# Designing a minibinder against peptide-methionine (R)-S-oxide reductase

The target is peptide-methionine (R)-S-oxide reductase from Spirochaetota.

Target sequence: MLSENEWKERLTPFQYYILREKGTERAFTGKYDKFYEEGIYYSAATGQPLFNSKAKFNSGTGWPSFYEPISSNAVILKEDNSLFMRRVEVLDSSSGSHLGHVFDDGPPPTGLRYCINSASLIFVPEGEEPPPIVKEYLRKYRK

Starting binder sequence: SREQRLRRNIRDFKRFIPGLRRALRAAQRRLRHASGGVRDATQALIQHIKNELEFMQAHLRYSQRQLRITLAQLAQ

Structure prediction before any mutation:
Amino acid sequence: MLSENEWKERLTPFQYYILREKGTERAFTGKYDKFYEEGIYYSAATGQPLFNSKAKFNSGTGWPSFYEPISSNAVILKEDNSLFMRRVEVLDSSSGSHLGHVFDDGPPPTGLRYCINSASLIFVPEGEEPPPIVKEYLRKYRK
Amino acid sequence: SREQRLRRNIRDFKRFIPGLRRALRAAQRRLRHASGGVRDATQALIQHIKNELEFMQAHLRYSQRQLRITLAQLAQ
């Protein structure tokens, strides 16, 4: 497990705020909000695959939305009773880094809406070479 | 059902928004008398509550829109 100082070296300050300090980017400011290219979304913290573009839909909320993760073990769901509302926090399973929240008001087929911060993700277009962080993750954990 | 889940979520969002507004006003009042580390913590709380309000309002609008779409589809 990396220390928080190691995370600060690895991540931009804004990525650290989102992934480690459980921040939320402002609505309609994330680069993947109005973004519908085909490909895979990976954890910006670890390079772990998280979402397929096929599951992305337009929620109109100002955050990227997916109706399911790329696999059942890609994320960890944690009850979040912070301040004013019970929510279910979504973490990447590789590092426990904060991605966003999931709701049960989403579209078919799952009825779920994973509301995810763009800053928690790295997108790799279909057929393109992934960046080193993603390649290292895949080499180590997906033979 | 999808209609039932949407109606529940709309009720929940509507219930919590007034409480968030009250908490914001209370935190802003406390800031007027805060100093040192307590002031920094109160400012962070204020920003957190503002972000939560934006979040709740966006999701309320989403759920209301989805409910309208769902009811229109059922009426066909």
């Amino acid at each position: 497990m990396l220390s928080e100082n190691e995370w600060k070296e690895r991540l931009t300050p804004f990525q650290y705020y989102i992934l480690r300090e459980k921040g939320t980017e402002r609505a309609f400011t994330g680069k993947y909000d109005k973004f519908y290219e085909e490909g895979i979304y990976y954890s910006a913290a670890t390079g772990q695959p998280l979402f397929n573009s096929k599951a992305k839909f337009n929620s109109g909320t100002g955050w990227p939305s997916f109706y399911e993760p790329i696999s059942s073990n890609a994320v960890i769901l944690k009850e979040d009773n912070s301040l004013f509302m019970r929510r279910v926090e979504v973490l990447d399973s590789s590092s426990g880094s904060h991605l966003g929240h999931v709701f049960d008001d989403g579209p078919p087929p799952t009825g779920l809406r994973y509301c995810i911060n763009s800053a928690s993700l790295i997108f790799v277009p279909e057929g393109e070479e992934p960046p080193p962080i993603v390649k290292e993750y895949l080499r180590k954990y997906r033979k | 059902s999808r209609e039932q889940r949407l109606r529940r979520n709309i009720r929940d969002f509507k219930r919590f928004i007034p409480g968030l507004r009250r908490a914001l006003r209370a935190a802003q009042r406390r800031l007027r008398h805060a100093s040192g580390g307590v002031r920094d913590a109160t400012q962070a709380l204020i920003q957190h509550i503002k972000n939560e309000l934006e979040f709740m309002q966006a999701h309320l609008r989403y759920s209301q829109r989805q409910l309208r779409i769902t009811l229109a589809q059922l009426a066909q």

Every structure and change in binding described here is a computer prediction, not an experimental observation.

## Round 1

Q: How does the binder fare with glutamine in place of Tyr62, on its second helix?

A: It underperforms the starting design in silico, so that design remains the incumbent, the best so far. Tyr62 rests against the target's Ser59, Thr61, Asp105 and Arg113 and hydrogen bonds to the Asp105 backbone. With glutamine, no reliable bound arrangement emerges. The broad aromatic ring probably provides packing that a slimmer, flexible side chain cannot.

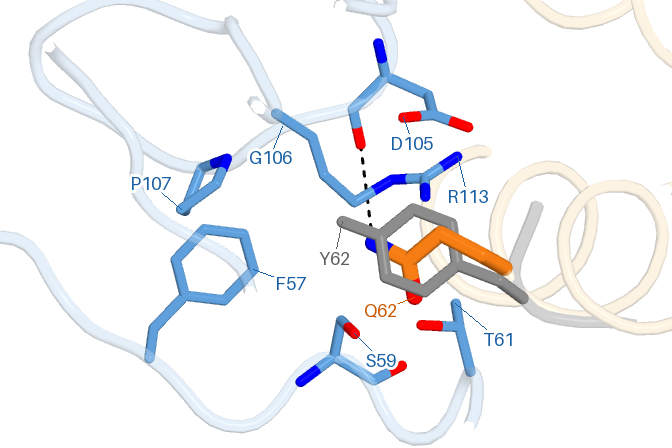
Glutamine in place of binder Tyr62, with the old side chain gray, the new one orange, and target residues including Ser59, Thr61, Asp105 and Arg113 blue. Only one of the repeated predictions is pictured each time, with dashes for its possible hydrogen bonds; the discussion ignores those that don't recur across predictions.

## Round 2

Q: What comes of leucine in place of His59, also on the second helix?

A: This replacement underperforms in silico and is dropped. His59 lies against the target's Trp63, Phe103 and Arg113 and hydrogen bonds to that arginine. The leucine variant cannot be placed on the target with confidence. Leucine might seem suited to the aromatic neighbours, but it offers Arg113 no polar partner, which may be the problem.

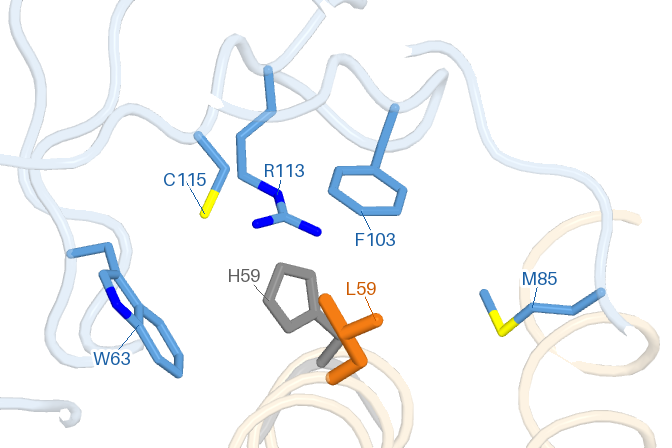
Leucine in place of binder His59, near target Trp63, Phe103 and Arg113.

## Round 3

Q: What is the effect of glutamine in place of Glu54, on the second helix?

A: The design runs level with the incumbent in silico and is not adopted. Glu54 forms a salt bridge with the target's Arg26 and touches Ala27. Glutamine gives up the salt bridge but stays against Ala27 and hydrogen bonds to its backbone. The negative charge therefore seems dispensable when another polar contact is available.

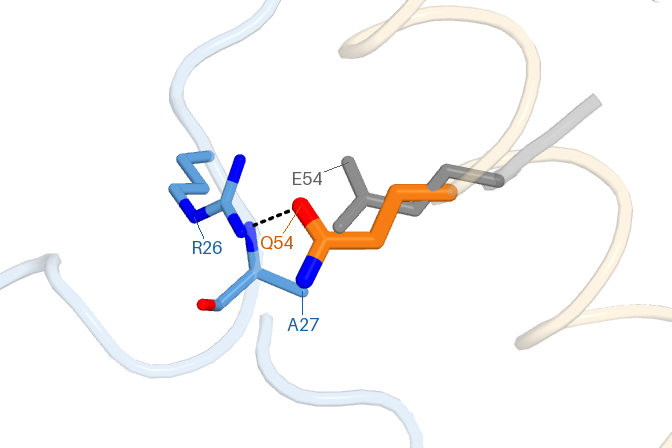
Glutamine in place of binder Glu54, beside target Arg26 and Ala27.

## Round 4

Q: How does glutamate in place of His59 compare with the incumbent?

A: It outperforms it in silico and becomes the new incumbent. Histidine's hydrogen bond to the target's Arg113 gives way to a salt bridge. Packing with Phe103 survives, though not with Trp63. The charge pairing plausibly outweighs a drawback, the closeness of the target's similarly charged Asp105.

Elsewhere, binder His48 gains a hydrogen bond to target Tyr17, binder Asn51 gains one to the Thr24 backbone, and binder Leu20 reaches Met85. Binder Phe55 loses touch with target Arg87.

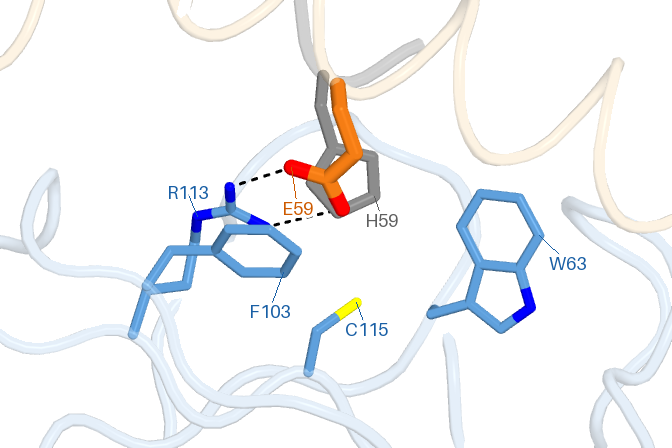
Glutamate in place of binder His59, with target Trp63, Phe103 and Arg113.

## Round 5

Q: What happens with arginine in place of Asn9, on the binder's first helix?

A: In silico the variant underperforms, and Asn9 stays. Asparagine hydrogen bonds to the target's Asp104, whereas arginine forms a salt bridge with Asp105 and leans on Phe103. That sounds attractive, but the neighbouring binder residues Leu6 and Phe13 lose their hold on Asp105 and Phe103, respectively, and other packing along the helix shifts toward target Phe84. The long side chain may gain its contacts at its neighbours' expense.

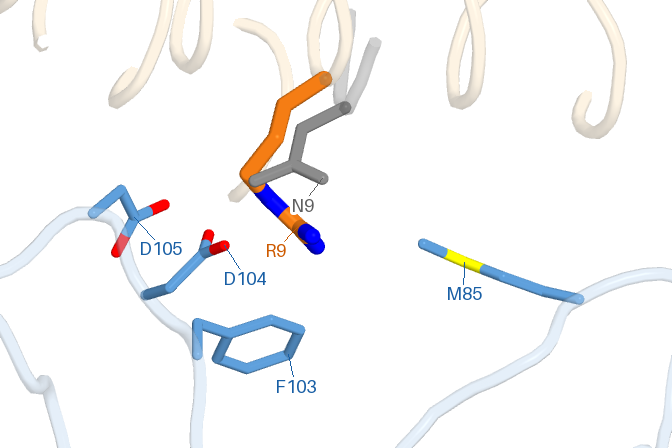
Arginine in place of binder Asn9, near target Phe103, Asp104 and Asp105.

## Round 6

Q: Further along the first helix, what does leucine in place of Ala23 do?

A: The design outperforms the incumbent in silico and takes over. Alanine makes no lasting contact with the target, while leucine reaches Leu83 in a hydrophobic loop. Binder Asn51 also settles against target Thr24. The likely benefit is that a larger nonpolar side chain covers greasy surface that alanine is too short to reach.

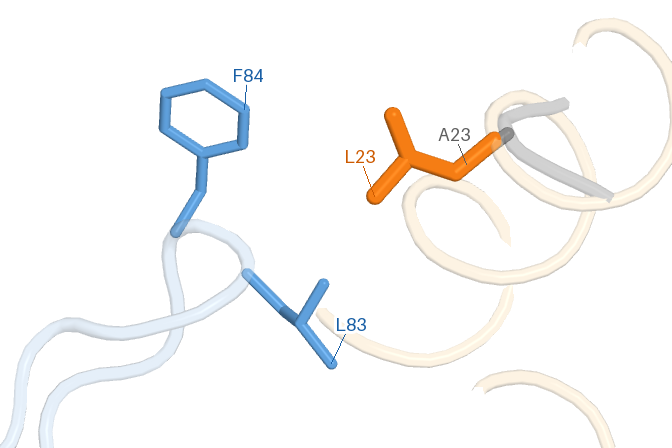
Leucine in place of binder Ala23, beside target Leu83 and Phe84.

## Round 7

Q: What follows from aspartate in place of Asn51 together with alanine in place of Gln66, both on the second helix?

A: The pair underperforms by a wide margin in silico and is discarded. Asn51 packs against the target's Thr24 and hydrogen bonds to its backbone, but aspartate only grazes Tyr17. Gln66 merely brushes target Asp105, and alanine has no steady partner. The hydrogen bonds from binder His48 to Tyr17 and from binder Glu52 to Thr24 also vanish.

Aspartate lacks asparagine's side-chain hydrogen bond donor, which could unsettle this polar cluster, although neither replacement is tested alone.

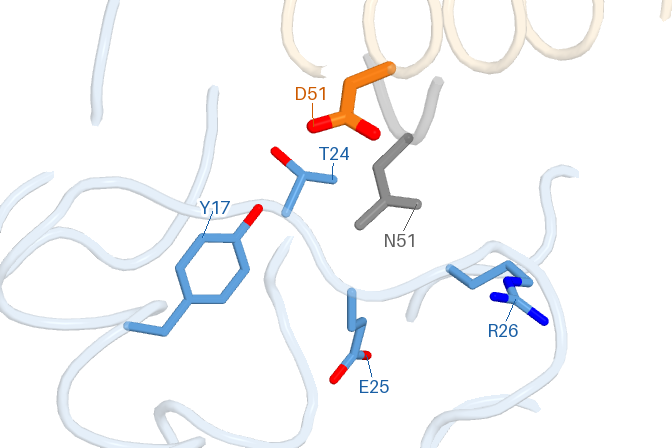
Aspartate in place of binder Asn51, near target Tyr17, Thr24, Glu25 and Arg26.

## Round 8

Q: How does tyrosine in place of Phe55, midway along the second helix, perform?

A: Tyrosine outperforms phenylalanine in silico and is carried forward. The ring keeps its place among the target's Thr24, Trp63, Phe103 and Cys115, and tyrosine adds a hydrogen bond to His101. Binder Met56 gains contact with target Arg87, while binder Asn51 loses its packing on Thr24. The hydroxyl appears to satisfy a polar group in the pocket without sacrificing the aromatic fit.

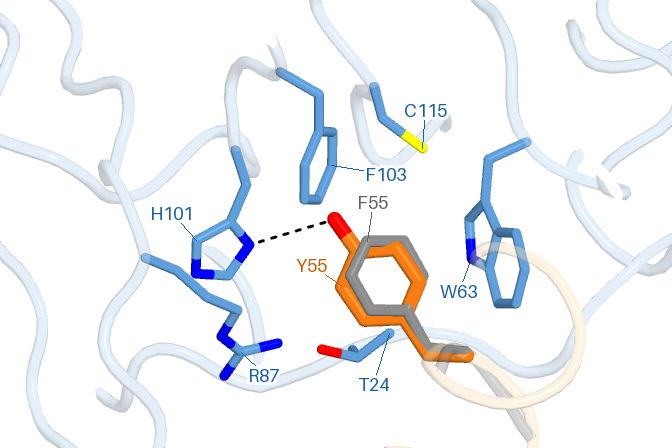
Tyrosine in place of binder Phe55, among target Thr24, Trp63, His101, Phe103 and Cys115.

## Round 9

Q: What is the result of glutamate in place of Arg8, on the first helix?

A: The result heavily underperforms in silico, so the incumbent stands. Arg8 forms a salt bridge with the target's Asp104, whereas glutamate finds no stable contact. Binder Arg5 switches from a backbone hydrogen bond to a salt bridge with Asp104, apparently without making up the loss. A negative charge probably suits this acidic loop poorly.

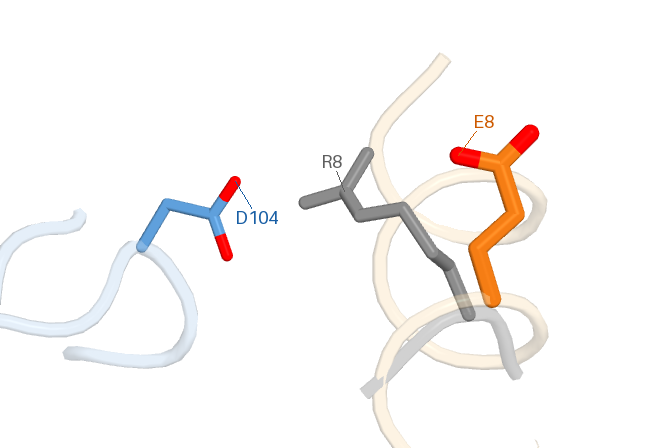
Glutamate in place of binder Arg8, near target Asp104.

## Round 10

Q: How does the design respond to aspartate in place of Leu20, on the first helix?

A: It falls far behind, underperforming in silico, and Leu20 is retained. Leucine nestles against the target's Leu83 and Met85, but aspartate keeps only Leu83. Binder Phe16 picks up target Phe84, and binder Met56 loses Arg87. Pressing a carboxylate against nonpolar residues likely strips it of water while offering no compensating partner.

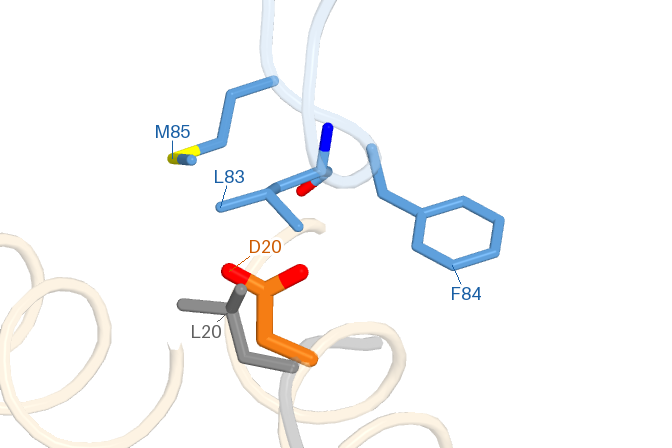
Aspartate in place of binder Leu20, beside target Leu83, Phe84 and Met85.

## Round 11

Q: What about glutamate in place of Tyr55 combined with leucine in place of Tyr62?

A: Together they underperform severely in silico and are rejected. No dependable complex is predicted. The design gives up both Tyr55, which fills the pocket by the target's Trp63 and bonds to His101, and Tyr62, which covers Thr61, Asp105 and Arg113. Losing either ring could be damaging, and their shares cannot be separated here.

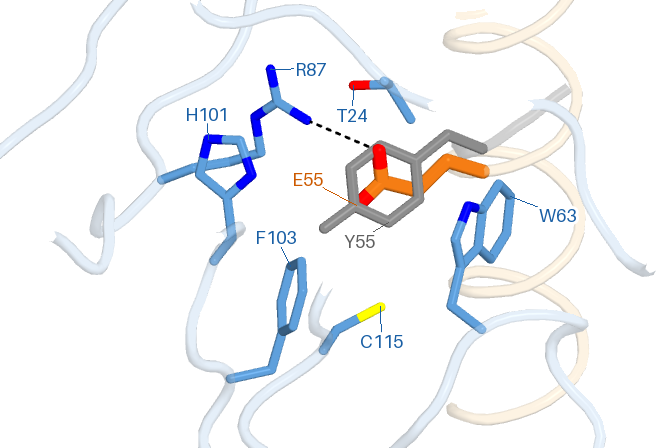
Glutamate in place of binder Tyr55, with target Thr24, Trp63, His101, Phe103 and Cys115.

## Round 12

Q: Where does asparagine in place of Asp12, on the first helix, leave the design?

A: The two versions perform about equally in silico, and the incumbent keeps Asp12. Neither side chain makes a persistent contact with the target, which is consistent with the charge here mattering little.

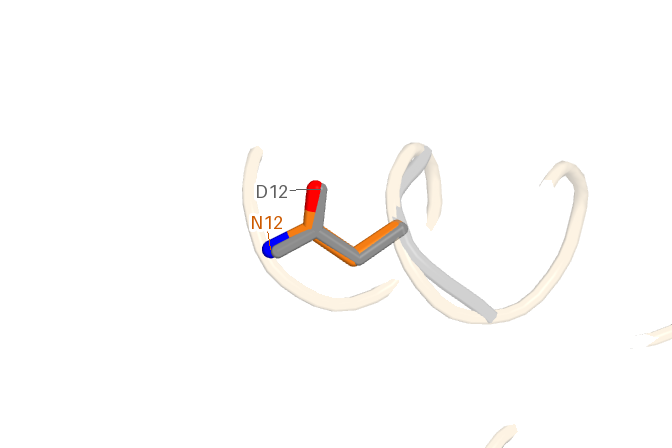
Asparagine in place of binder Asp12, with no target residue close enough to be drawn.

## Round 13

Q: What does tryptophan in place of Asn51 bring?

A: It underperforms drastically in silico and is set aside. Asn51 hydrogen bonds to the backbone of the target's Thr24, and with tryptophan the binder's position becomes uncertain. The bulky ring may not fit beside this loop. Together with the aspartate variant, this suggests a preference for a compact, neutral amide.

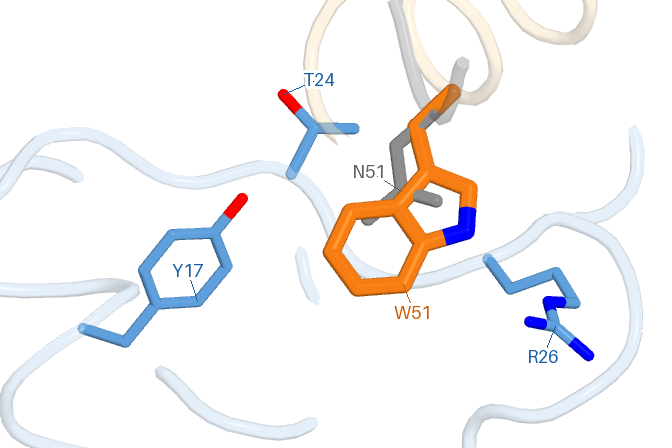
Tryptophan in place of binder Asn51, near target Tyr17, Thr24 and Arg26.

## Round 14

Q: How does threonine in place of His48, on the second helix, turn out?

A: In silico it greatly underperforms the incumbent, which is kept. His48 hydrogen bonds to the target's Tyr17, whereas threonine, though polar, makes no steady contact and is probably too short. The changes spread: binder Leu20, Leu23 and Met56 lose target Met85, Leu83 and Arg87, respectively, while binder Phe13 and Phe16 gain Met85 and Phe84. His48 may thus help set how both helices sit.

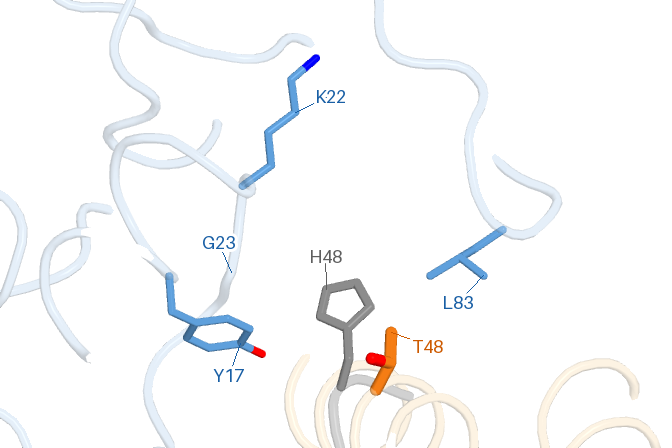
Threonine in place of binder His48, near target Tyr17, Lys22, Gly23 and Leu83.

## Round 15

Q: What happens with isoleucine in place of Glu54 and isoleucine in place of Glu59?

A: This combination underperforms badly in silico and goes no further. In the incumbent, Glu54 packs against the target's Ala27 and hydrogen bonds to its backbone, but isoleucine only skims Ala27 and Trp63. At binder position 59, isoleucine retains target Phe103 and removes the like-charge clash with Asp105, yet forfeits the Arg113 salt bridge. Binder Phe13, Leu20 and Leu23 lose packing too.

Leaving Arg113 without a polar partner here echoes round 2, though either replacement could contribute.

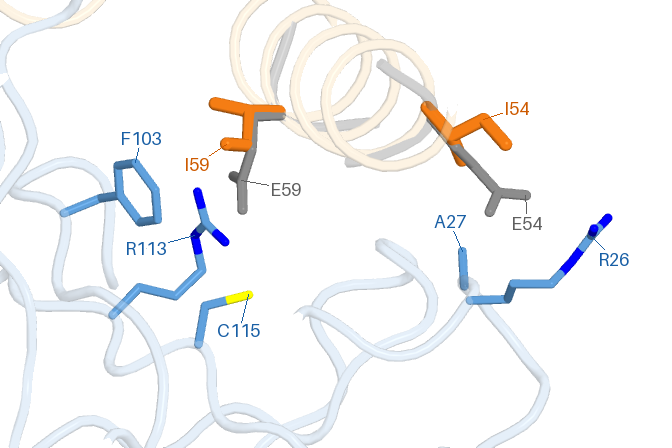
Isoleucine in place of both binder Glu54 and Glu59, with target Arg26, Ala27, Phe103 and Arg113.

## Round 16

Q: How does the binder do with glutamate in place of Asn9 and asparagine in place of Phe16, both on the first helix?

A: The variant strongly underperforms in silico, and neither change is kept. Glutamate loses Asn9's hydrogen bond to the target's Asp104 and brings a negative charge close to both Asp104 and Asp105. Binder Arg8 loses its salt bridge to Asp104, although Arg5 forms one, and Leu6 leaves Asp105. At position 16, asparagine still touches target Met85 but offers less nonpolar surface. Repulsion and poorer packing are both plausible causes.

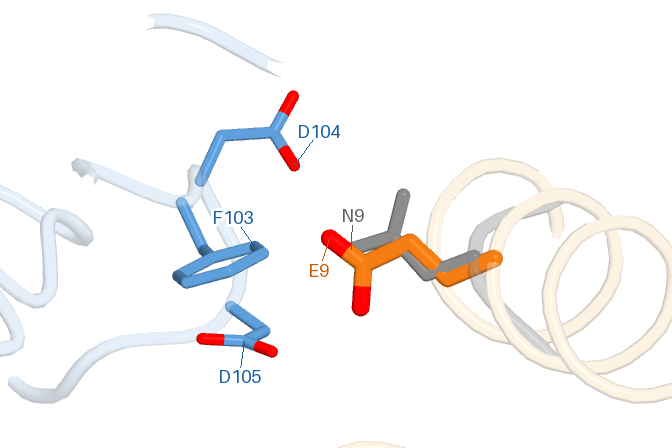
Glutamate in place of binder Asn9, near target Phe103, Asp104 and Asp105.

## Round 17

Q: What comes of serine in place of Glu59 along with glutamate in place of Gln66?

A: The pair outperforms the incumbent in silico and succeeds it. Serine trades glutamate's salt bridge for a hydrogen bond to the target's Arg113, giving up Phe103 but shedding the negative charge near Asp105. Glu66, like the glutamine before it, hardly touches Asp105.

Binder Phe16, His48 and Asn51 gain packing with target Arg87, Gly23 and Thr24, respectively. Binder Ala58 leaves Trp63, and binder Arg5 and Tyr62 lose hydrogen bonds to the target's backbone. Engaging Arg113 without repulsion may explain the gain, but neither replacement can be credited alone.

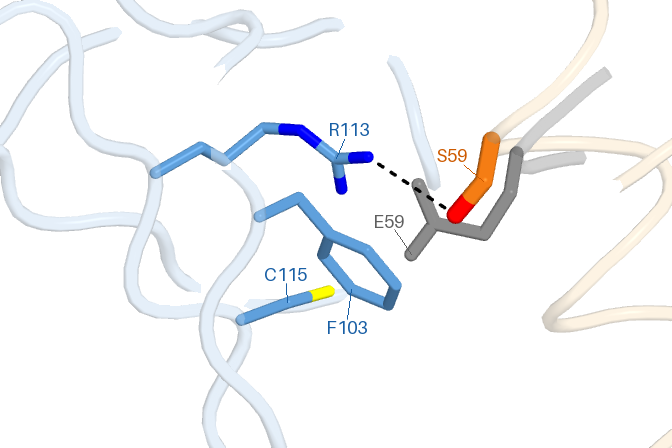
Serine in place of binder Glu59, with target Phe103, Arg113 and Cys115.

## Round 18

Q: Near the start of the first helix, what does tyrosine in place of Arg2 change?

A: The design roughly matches the incumbent in silico, so Arg2 stays. Arginine hydrogen bonds to the backbone of the target's Asp105 and Gly106. Tyrosine keeps the bond to Asp105 and packs against it. Binder Arg5, Asn9 and Tyr62 also gain hydrogen bonds to this loop, and the contacts do not explain why no advantage follows.

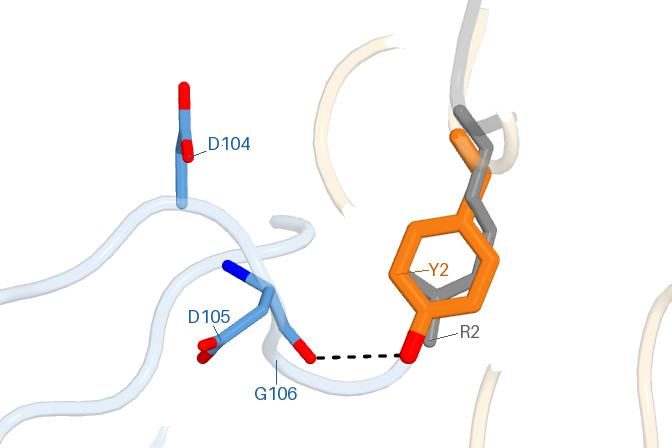
Tyrosine in place of binder Arg2, beside target Asp104, Asp105 and Gly106.

## Round 19

Q: What is the outcome of tyrosine in place of Ser63 and tyrosine in place of Glu66, on the second helix?

A: The design underperforms sharply in silico, leaving the incumbent unchanged. Ser63 hydrogen bonds to the target's Asp105, and Glu66 lies just within its reach. With both tyrosines, no trustworthy binding pose is found. The large rings may crowd this loop, though the effect cannot be assigned to either one.

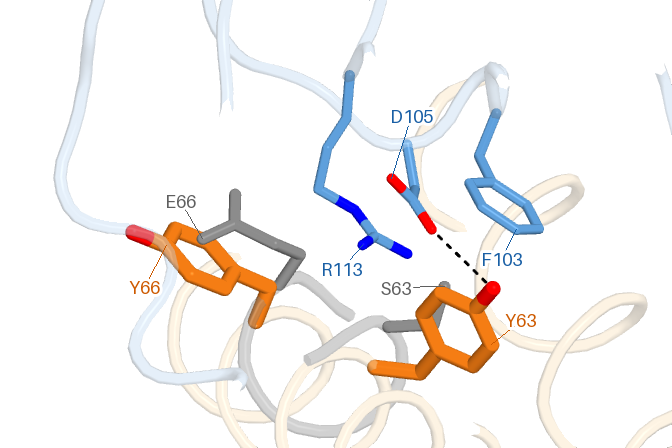
Tyrosine in place of both binder Ser63 and Glu66, near target Phe103, Asp105 and Arg113.

## The resulting design

The best design overall comes from round 17. It carries leucine in place of Ala23, tyrosine in place of Phe55, serine in place of His59 and glutamate in place of Gln66. It far outperforms the starting design in silico, and its interface is predicted with confidence.

Final binder sequence: SREQRLRRNIRDFKRFIPGLRRLLRAAQRRLRHASGGVRDATQALIQHIKNELEYMQASLRYSQRELRITLAQLAQ

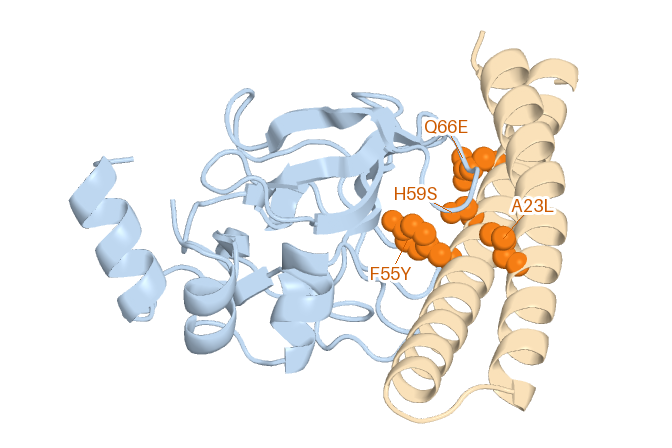
The whole final complex, with the target pale blue, the binder pale orange and the side chains that differ from the start shown as orange spheres.

## What this target wants from a binder

The predictions favor aromatic anchors on the binder's second helix. Tyr55 fills the pocket formed by the target's Thr24, Trp63, His101 and Cys115, adding hydrogen bonding to ring packing. Tyr62 spreads across the target's Phe57, Ser59, Thr61, Asp105 and Arg113. Between them, binder position 59 does best with a polar partner for Arg113, such as serine or glutamate.

The target's hydrophobic patch favors nonpolar side chains, with binder Leu20 and Leu23 covering Leu83, Phe84 and Met85, and binder Phe13, Phe16 and Met56 extending the packing to Phe103 and Arg87. Nearby, the predictions favor binder His48 for target Tyr17 and binder Asn51 for the Thr24 backbone.

The target's acidic Asp104 and Asp105 are best met by a positive charge at binder position 8 and compact, neutral hydrogen bonders at 9 and 63. Binder positions 2, 12 and 54 tolerate the single replacements tried.

The predictions argue against acidic side chains at binder positions 8 and 20, arginine at 9, a short side chain at 48, bulk at 51, leucine at 59 and loss of the ring at 62. On the less certain evidence of paired replacements, they also disfavor acids at 9, 51 and 55 and large rings at 63 and 66 together.